Antibody Fv variants against an Actinomycetes PIN domain nuclease

The binder covered a patch of helices and loops on a PIN domain nuclease from Actinomycetes, where leucine, proline and tyrosine side chains lay among charged residues.

Target sequence: MRLLVDSHVLLWLLYEPERIGPDAIRAIEQSESVAVSVASLWELTLKHRAGKLLPAPTELAEGIDALALDELPLLRRHVVAMRDVVLPHGDPFDAVLIAQAQSEARTFVTADRMLIASRYEAIDVRR

Starting antibody Fv: VH: QITLKESGPTLVKPTQTLTLTCTFSGFSLTTSAVAMSWIRQPPGKALEWLALIYGDDSTRNNPSLKSRLTVTKDTSKNQVVLTMTNMDPVDTATYYCARAGYFPSFDYWGQGTLVTVSS VL: DIQMTQSPSSLSTSVGDRVTITCRASQGIDTFLAWYQQKPGKAPKLLIYEADPLLSGVASRFSGSGSGTDFTFTISSLQPEDVATYFCQQFDDFPLTFGQGTKLEIK

The two are predicted to dock like this:
Amino acid sequence: MRLLVDSHVLLWLLYEPERIGPDAIRAIEQSESVAVSVASLWELTLKHRAGKLLPAPTELAEGIDALALDELPLLRRHVVAMRDVVLPHGDPFDAVLIAQAQSEARTFVTADRMLIASRYEAIDVRR
Amino acid sequence: QITLKESGPTLVKPTQTLTLTCTFSGFSLTTSAVAMSWIRQPPGKALEWLALIYGDDSTRNNPSLKSRLTVTKDTSKNQVVLTMTNMDPVDTATYYCARAGYFPSFDYWGQGTLVTVSS
Amino acid sequence: DIQMTQSPSSLSTSVGDRVTITCRASQGIDTFLAWYQQKPGKAPKLLIYEADPLLSGVASRFSGSGSGTDFTFTISSLQPEDVATYFCQQFDDFPLTFGQGTKLEIK
């Protein structure tokens, strides 16, 4: 199984791994690959610049490397695929992550109840 | 186990300078992923954020009190210190130290210390 | 400064009832809002960060929702131990600001 985590799950992996549920831990441990999108690092960098997120982008990147997470670059095909993503809210970062997960045959990992209940396959990180 | 405890005087006269110390344990304040804050609550009133200090020693102070506030830390002692000048009876409040994780919301709080400003 | 306005200011209701508390921001704050519980003589306790997610160990009867300017905190079935003051805090912009609180009592 190949996974794609969202920005919130990345923060839990780095700073609060105890919040990750036992089923999600098992899925991560048994996975072939756990990726973090460049789009998630972009989102977190924007939050940091605005003063809403304490860790600096360089610390986030070092943490990603220390956890041996794979990088998923943001490609044109991912952005174009966003057109077909239907979500109940307009968060562009969620939309591009769903598009990337589908394009790259990765299972999305999130704590967002709306995404877990959506038509898109997702693993609930709390379970 | 994460703990925070405020210490300092409980009675201060008007115009004097208040110095409060927060002693914490169970984590380190040496990275930018954790910050410490001072927050006060006048009796029966809303909480008021005073200041935030990060692991890299950068600070943010409430602009309404900026000229009166100084926040410092001593990482070797696991302490954060609030200094507030020119105290006035309206500054009577319970003073809390609190920890912020990667968002500036506060997941751990000290028990608070009531500071009364009275002649 | 971003002003946070809570409604109602106080509420008296029965065990088992559904409780709803609202918080309105004076400008859009996206989802950068936290909810706290404060019992008399105690420090606040963080229940919900970023509008929706519960902290680990927080009872599932508590929930939060909203984005932009309007936020809701809900207790699905009030328990005796839930008697407290509840308040929101925005962290979209500095200075960080808190709502004035909602005092919850049992009839």
């Amino acid at each position: 199984m190949r996974l794609l985590v969202d920005s919130h799950v990345l923060l839990w992996l780095l700073y609060e791994p105890e919040r990750i549920g036992p089923d999600a831990i098992r899925a991560i441990e048994q996975s072939e690959s756990v990726a973090v999108s460049v789009a998630s690092l972009w989102e977190l960098t924007l939050k940091h610049r605005a003063g809403k997120l304490l860790p600096a982008p360089t610390e986030l990147a070092e943490g990603i490397d220390a956890l041996a997470l794979d990088e998923l670059p943001l490609l044109r095909r991912h952005v174009v695929a966003m057109r077909d993503v239907v979500l109940p809210h307009g968060d562009p970062f969620d939309a591009v992550l769903i598009a990337q997960a589908q394009s790259e045959a990765r299972t999305f990992v999130t704590a967002d109840r709306m995404l877990i209940a959506s038509r898109y396959e997702a693993i609930d990180v709390r379970r | 186990q994460i703990t925070l405890k405020e210490s300092g005087p409980t009675l201060v006269k008007p115009t004097q300078t208040l110095t409060l110390t927060c002693t914490f344990s169970g984590f380190s304040l040496t990275t930018s992923a954790v910050a410490m804050s001072w927050i006060r609550q006048p009796p029966g009133k809303a909480l008021e954020w005073l200041a935030l200090i990060y692991g890299d020693d950068s600070t943010r102070n409430n602009p309404s009190l900026k000229s009166r506030l100084t926040v410092t830390k001593d990482t070797s002692k696991n302490q954060v210190v609030l200094t507030m000048t020119n105290m006035d009876p309206v500054d009577t409040a319970t003073y809390y130290c609190a920890r912020a994780g990667y968002f500036p919301s506060f997941d751990y709080w000290g028990q608070g210390t009531l500071v009364t400003v009275s002649s | 400064d971003i002003q946070m306005t809570q409604s109602p200011s106080s509420l008296s209701t029965s065990v088992g009832d559904r409780v709803t508390i609202t918080c309105r921001a004076s400008q859009g704050i996206d989802t950068f809002l936290a909810w706290y519980q404060q019992k008399p003589g105690k420090a606040p306790k963080l229940l919900i960060y970023e509008a929706d997610p519960l902290l680990s160990g927080v009872a599932s009867r508590f929930s939060g929702s909203g984005s932009g300017t309007d936020f809701t905190f809900t207790i699905s079935s009030l328990q005796p131990e839930d008697v407290a003051t509840y308040f929101c805090q925005q962290f979209d912009d500095f200075p960080l600001t808190f709502g004035q609180g909602t005092k919850l009592e049992i009839k």

All structures and outcomes were computed, and none was checked by experiment. Numbering ran sequentially along each chain, and binder residues are marked heavy or light.

The first design combined heavy Val34Leu and heavy Tyr102Lys. Heavy Val34, in CDR-H1, grazed target Leu54. Heavy Tyr102, in CDR-H3, lay against target Leu11, Tyr15, Glu16, Leu53 and Pro55, hydrogen-bonded to target Trp12 and Glu16, and paired backbones with target Leu54. Both substitutions together — predicted call: worse. No reliable pose emerged, and the start remained the running best. A charge in that largely nonpolar site may have hurt, but neither substitution was isolated.

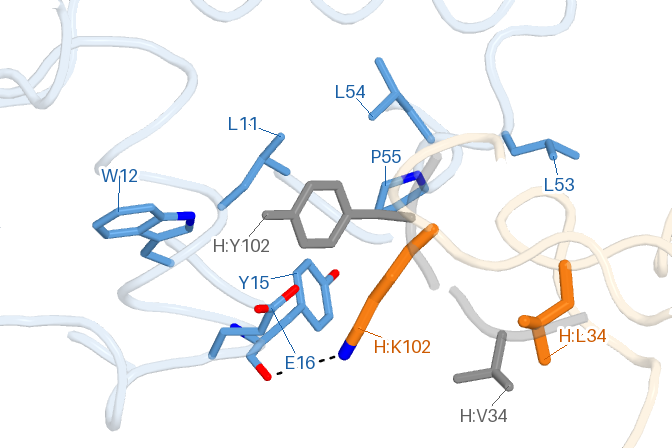
Heavy Tyr102Lys and Val34Leu, with old side chains gray, new ones orange, and target residues including Tyr15 and Leu54 blue. These views use one predicted model apiece and draw its polar contacts as dashes; only those that persist from model to model count as bonds in the text.

Heavy Gly101Pro changed a CDR-H3 glycine that only brushed target Leu54. Consider this proline, which tended to worsen predicted binding. The binder could not be placed with confidence; proline may have restricted the loop's backbone unfavorably.

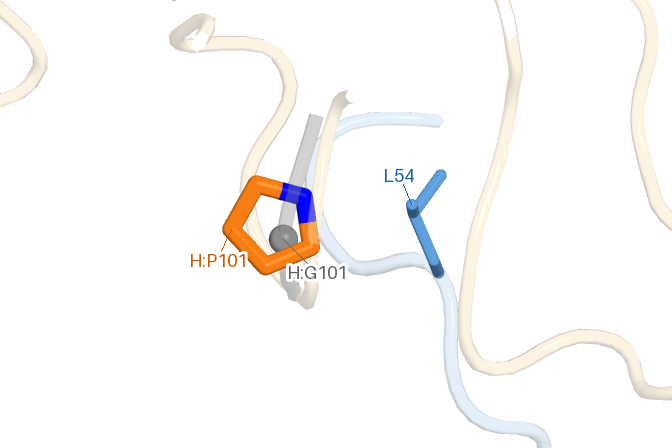
Heavy Gly101Pro beside target Leu54.

Heavy Tyr102Leu replaced the ring that reached across target Leu11, Tyr15, Glu16, Leu53 and Pro55. Summary for this substitution: a predicted improvement, and the new running best. Leucine kept the packing against target Tyr15 and Pro55 and the backbone bond to target Leu54, while giving up tyrosine's side-chain hydrogen bonds. A smaller hydrophobic group apparently fitted better. Light Asp92 also gained a backbone hydrogen bond to target Lys52.

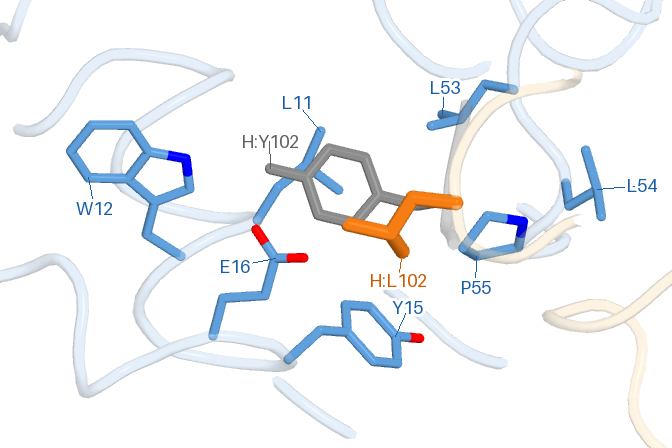
Heavy Tyr102Leu among target Trp12, Tyr15, Glu16 and Pro55.

Heavy Val34Ile came with light Leu55Ser in CDR-L2. The old residues skimmed target Leu54 and Arg19, respectively. When the pair was modeled, the complex was destabilized. Both new residues stayed peripheral, but heavy Ser32 lost its bond to the target Ala56 backbone and heavy Ala35 left target Leu54, suggesting a disturbed CDR-H1.

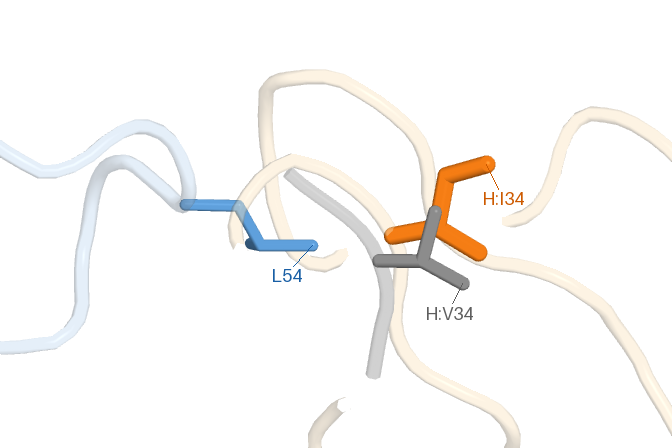
Heavy Val34Ile beside target Leu54.

Heavy Arg60Glu reversed the charge of a CDR-H2 residue hydrogen-bonded to the backbone of target Ala50. After this substitution, the binder was predicted to hold the target more loosely than the running best did. Glutamate found no lasting contact, plausibly because it cannot donate a hydrogen bond to a carbonyl. Light Phe94 also came away from target Gly51.

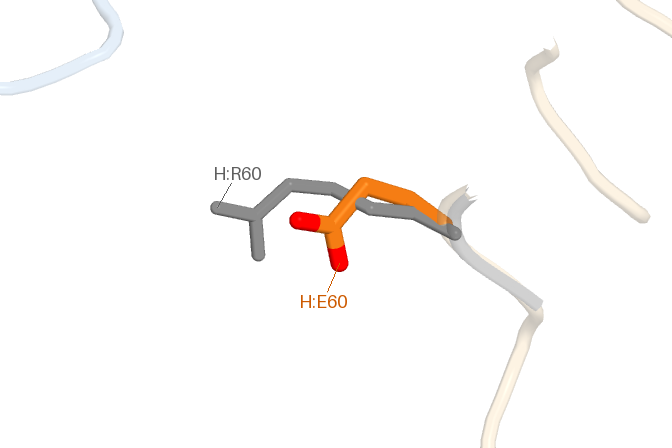
Heavy Arg60Glu, with the old binder laid onto the new pose.

Light Leu55Asp replaced a leucine in marginal contact with target Arg19. Seemingly, this variant's predicted affinity was lower than that of the running best. Aspartate formed a salt bridge with target Arg19, but heavy Asp107 now sat near target Glu16. That repulsion may have outweighed the gain.

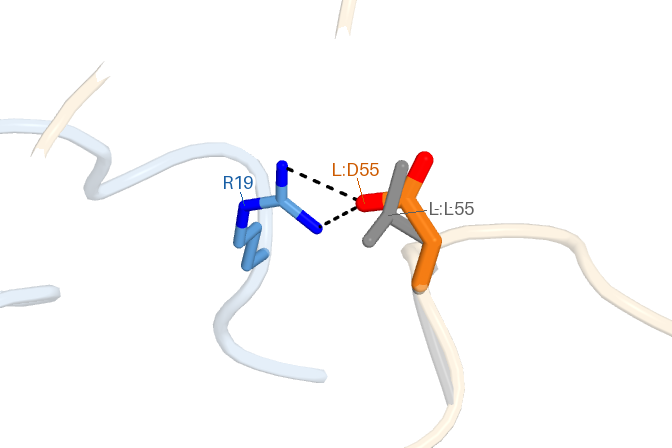
Light Leu55Asp near target Arg19, with the old binder laid onto the new pose.

Heavy Ala35Tyr enlarged a CDR-H1 residue resting on target Leu54. This substitution — predicted call: worse. Tyrosine touched target Leu54 and Pro55 and hydrogen-bonded to target Glu59, but heavy Ser32 lost its bonds to target Ala56 and Glu59. The ring probably displaced a better arrangement.

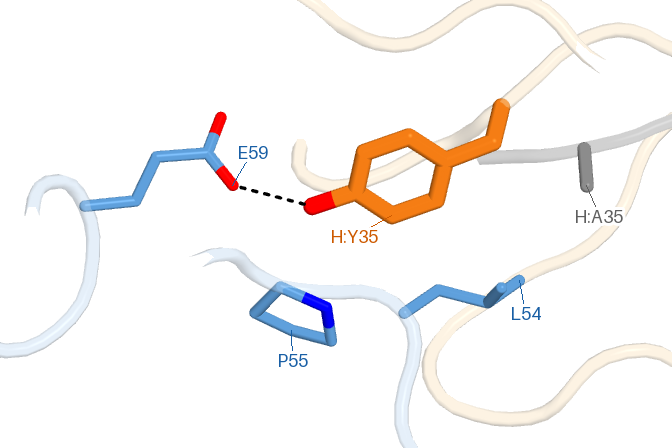
Heavy Ala35Tyr with target Leu54, Pro55 and Glu59.

Heavy Phe103Tyr was paired with light Asp52Ser. The CDR-H3 phenylalanine leaned on target Leu53, and the CDR-L2 aspartate formed salt bridges with target Arg113 and Arg126. Consider this pair, which tended to leave predicted binding alone and was not kept. Tyrosine preserved the packing, while serine had no stable partner, suggesting that those salt bridges added little.

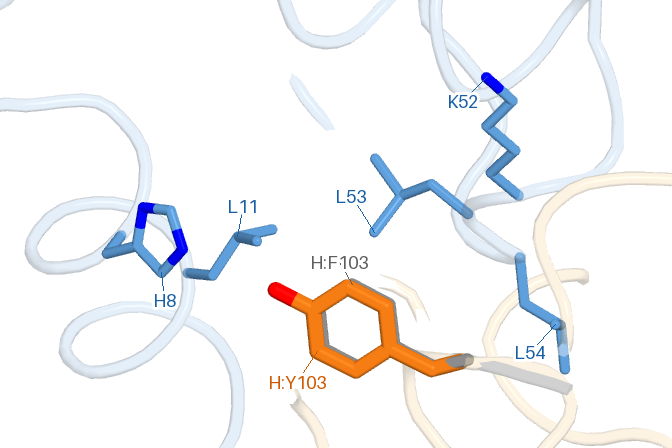
Heavy Phe103Tyr among target His8, Leu11 and Leu53.

Heavy Leu102Ala shortened the side chain lying against target Tyr15 and Pro55. Summary for this substitution: a large predicted setback. Alanine retained the backbone bond to target Leu54 and contact with target Pro55 but no longer reached target Tyr15. Losing that hydrophobic cover was the likely cost.

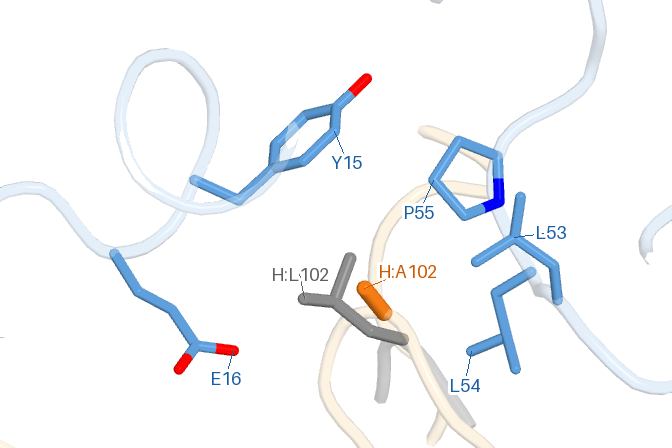
Heavy Leu102Ala with target Tyr15, Leu54 and Pro55.

Light Tyr49Asp accompanied light Leu55Gln. The framework tyrosine lay against target Arg19 and hydrogen-bonded to it and to target Glu16; the leucine scarcely reached that arginine. When the pair was modeled, the complex was stabilized, and this design became the running best. Light Asp49 made no persistent contact, while light Gln55 hydrogen-bonded to target Arg19. Glutamine may have been a better-placed partner, though the credit could not be divided.

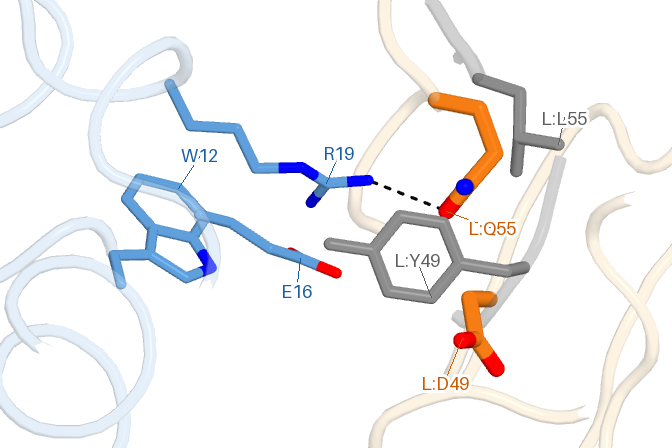
Light Tyr49Asp and Leu55Gln with target Trp12, Glu16 and Arg19.

Heavy Leu102Ile moved the branch of a side chain then touching target Tyr15, Glu16 and Pro55. After this substitution, the binder was expected to hold on about as tightly as the running best did, so leucine stayed. Isoleucine met target Leu11, Tyr15 and Pro55 and kept the backbone bond, so similar hydrophobic bulk seemed sufficient.

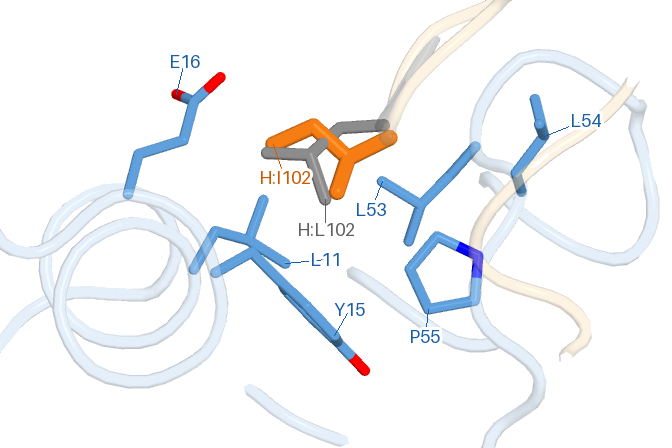
Heavy Leu102Ile among target Leu11, Tyr15 and Pro55.

Heavy Gly101Phe put a ring on the glycine that grazed target Leu54. Seemingly, this variant's computed affinity was far higher than that of the running best, which it replaced. Phenylalanine settled against target Tyr15 and Glu16, probably covering surface that glycine had left open. Heavy Thr31 also gained a hydrogen bond to target Glu59.

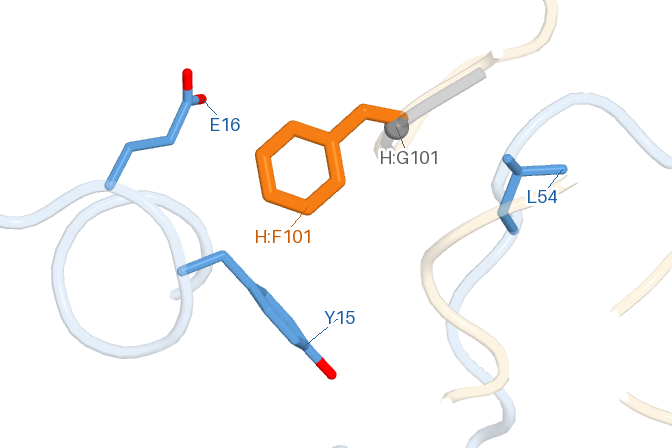
Heavy Gly101Phe with target Tyr15, Glu16 and Leu54.

Light Phe32Asn removed a CDR-L1 ring lying along target Lys47 and Lys52. This substitution — predicted call: no difference, and it was not kept. Asparagine only skimmed target Lys52, while light Glu50 gained packing against target His8. The ring's contacts appeared dispensable or compensated.

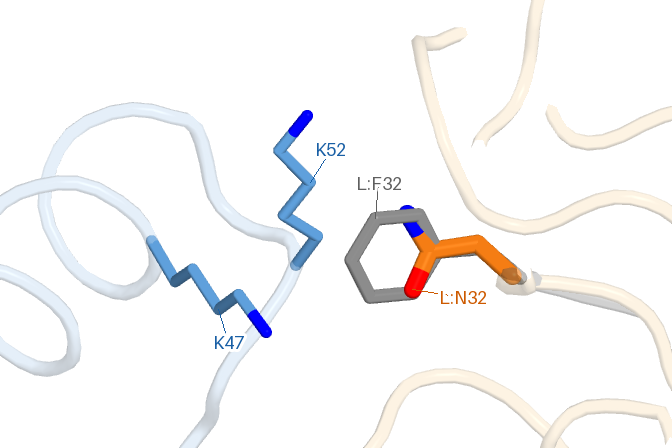
Light Phe32Asn beside target Lys47 and Lys52.

Heavy Ala100Met, in CDR-H3, came with light Asp52Ser. The old residues made glancing contact with target Leu54 and Arg113, respectively. Consider this combination, which tended to leave modeled binding unchanged and was set aside. Serine had no steady partner. Methionine pressed against target Leu54, but heavy Ala35 and Tyr54 lost that contact, perhaps an even trade.

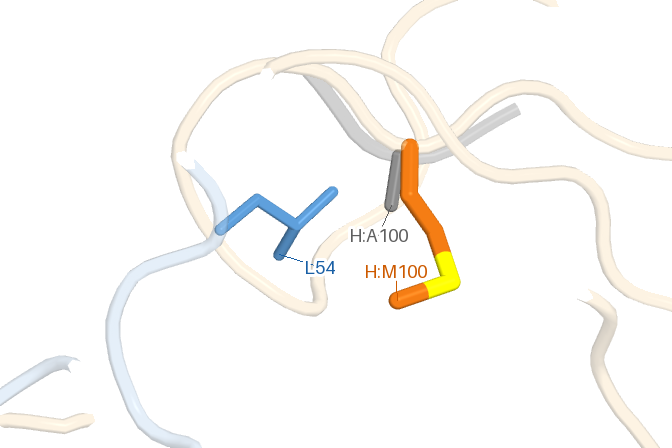
Heavy Ala100Met beside target Leu54.

Heavy Pro104Arg replaced a CDR-H3 proline resting against target Lys52. Summary for this substitution: a large setback in predicted binding. Arginine hydrogen-bonded to the target Gly51 backbone, but heavy Ser32 and Ala35 lost packing along target Leu54 to Ala56. Proline may have held the loop in shape, and a positive charge near target Lys52 may have added a penalty.

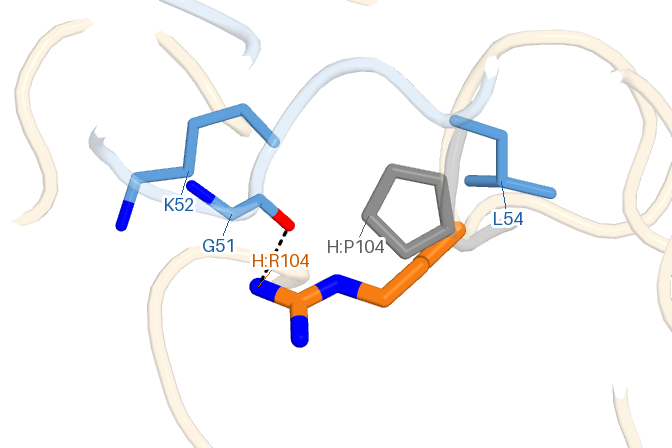
Heavy Pro104Arg with target Gly51, Lys52 and Leu54.

Heavy Pro104Gln exchanged the same proline on target Lys52 for a neutral amide. When it was modeled, the complex was destabilized. Glutamine bonded to the target Gly51 backbone and touched target Leu54, yet the same CDR-H1 packing disappeared. Charge alone therefore seemed unlikely to explain the preference for proline.

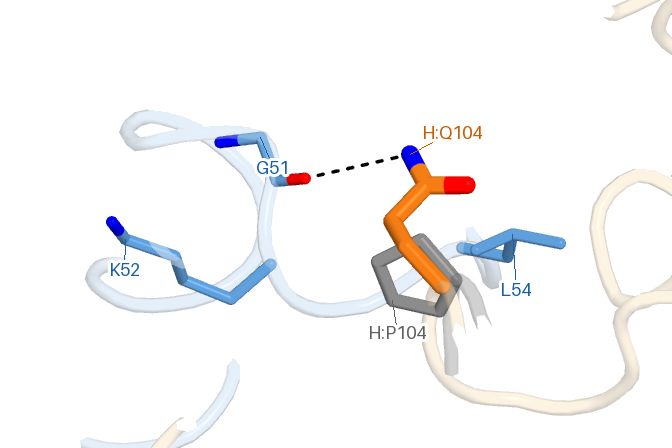
Heavy Pro104Gln with target Gly51, Lys52 and Leu54.

Light Leu54Trp enlarged a CDR-L2 residue whose backbone hydrogen-bonded to target Arg19. After this substitution, the modeled binder held on about as tightly as the running best did, and leucine stayed. Tryptophan lay against target His8 instead, possibly swapping one modest contact for another.

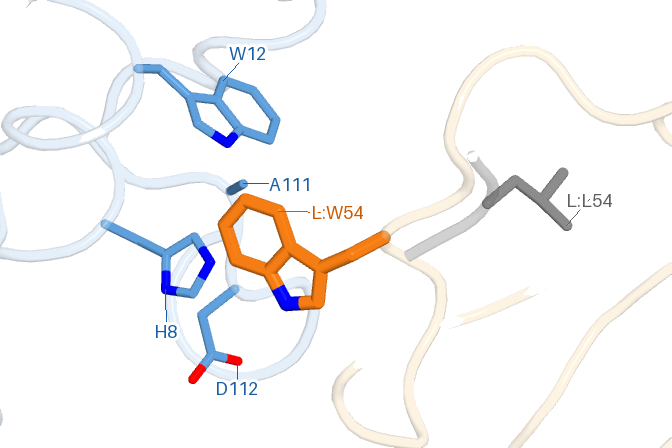
Light Leu54Trp near target His8 and Trp12, with the old binder laid onto the new pose.

The best design overall carried heavy Gly101Phe and Tyr102Leu with light Tyr49Asp and Leu55Gln. Its predicted binding was far better than the start's, and its interface was modeled with confidence.

Final sequence: VH: QITLKESGPTLVKPTQTLTLTCTFSGFSLTTSAVAMSWIRQPPGKALEWLALIYGDDSTRNNPSLKSRLTVTKDTSKNQVVLTMTNMDPVDTATYYCARAFLFPSFDYWGQGTLVTVSS VL: DIQMTQSPSSLSTSVGDRVTITCRASQGIDTFLAWYQQKPGKAPKLLIDEADPLQSGVASRFSGSGSGTDFTFTISSLQPEDVATYFCQQFDDFPLTFGQGTKLEIK

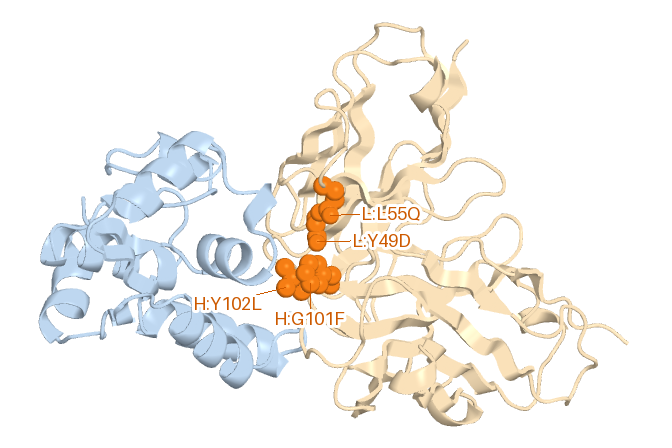
The final complex, with the target pale blue, the binder pale orange and the changed side chains as orange spheres.

For this target, the predictions favored a hydrophobic CDR-H3 covering target Tyr15 and the Leu53 to Pro55 loop. That meant phenylalanine at heavy 101, leucine or isoleucine at heavy 102 with its backbone bonded to target Leu54, an aromatic ring at heavy 103, and proline at heavy 104. Around this core they favored keeping heavy Arg60 and a small heavy Ala35, leaving heavy Ser32 bonded to target Ala56 and Glu59. Near target Arg19 they preferred light Asp49 and Gln55 together, while light 32, 52 and 54 tolerated change. They disfavored proline at heavy 101, alanine at heavy 102, glutamate at heavy 60, aspartate at light 55, and long polar side chains at heavy 104. A new hydrogen bond or salt bridge was no assurance of better predicted binding when other contacts were disturbed.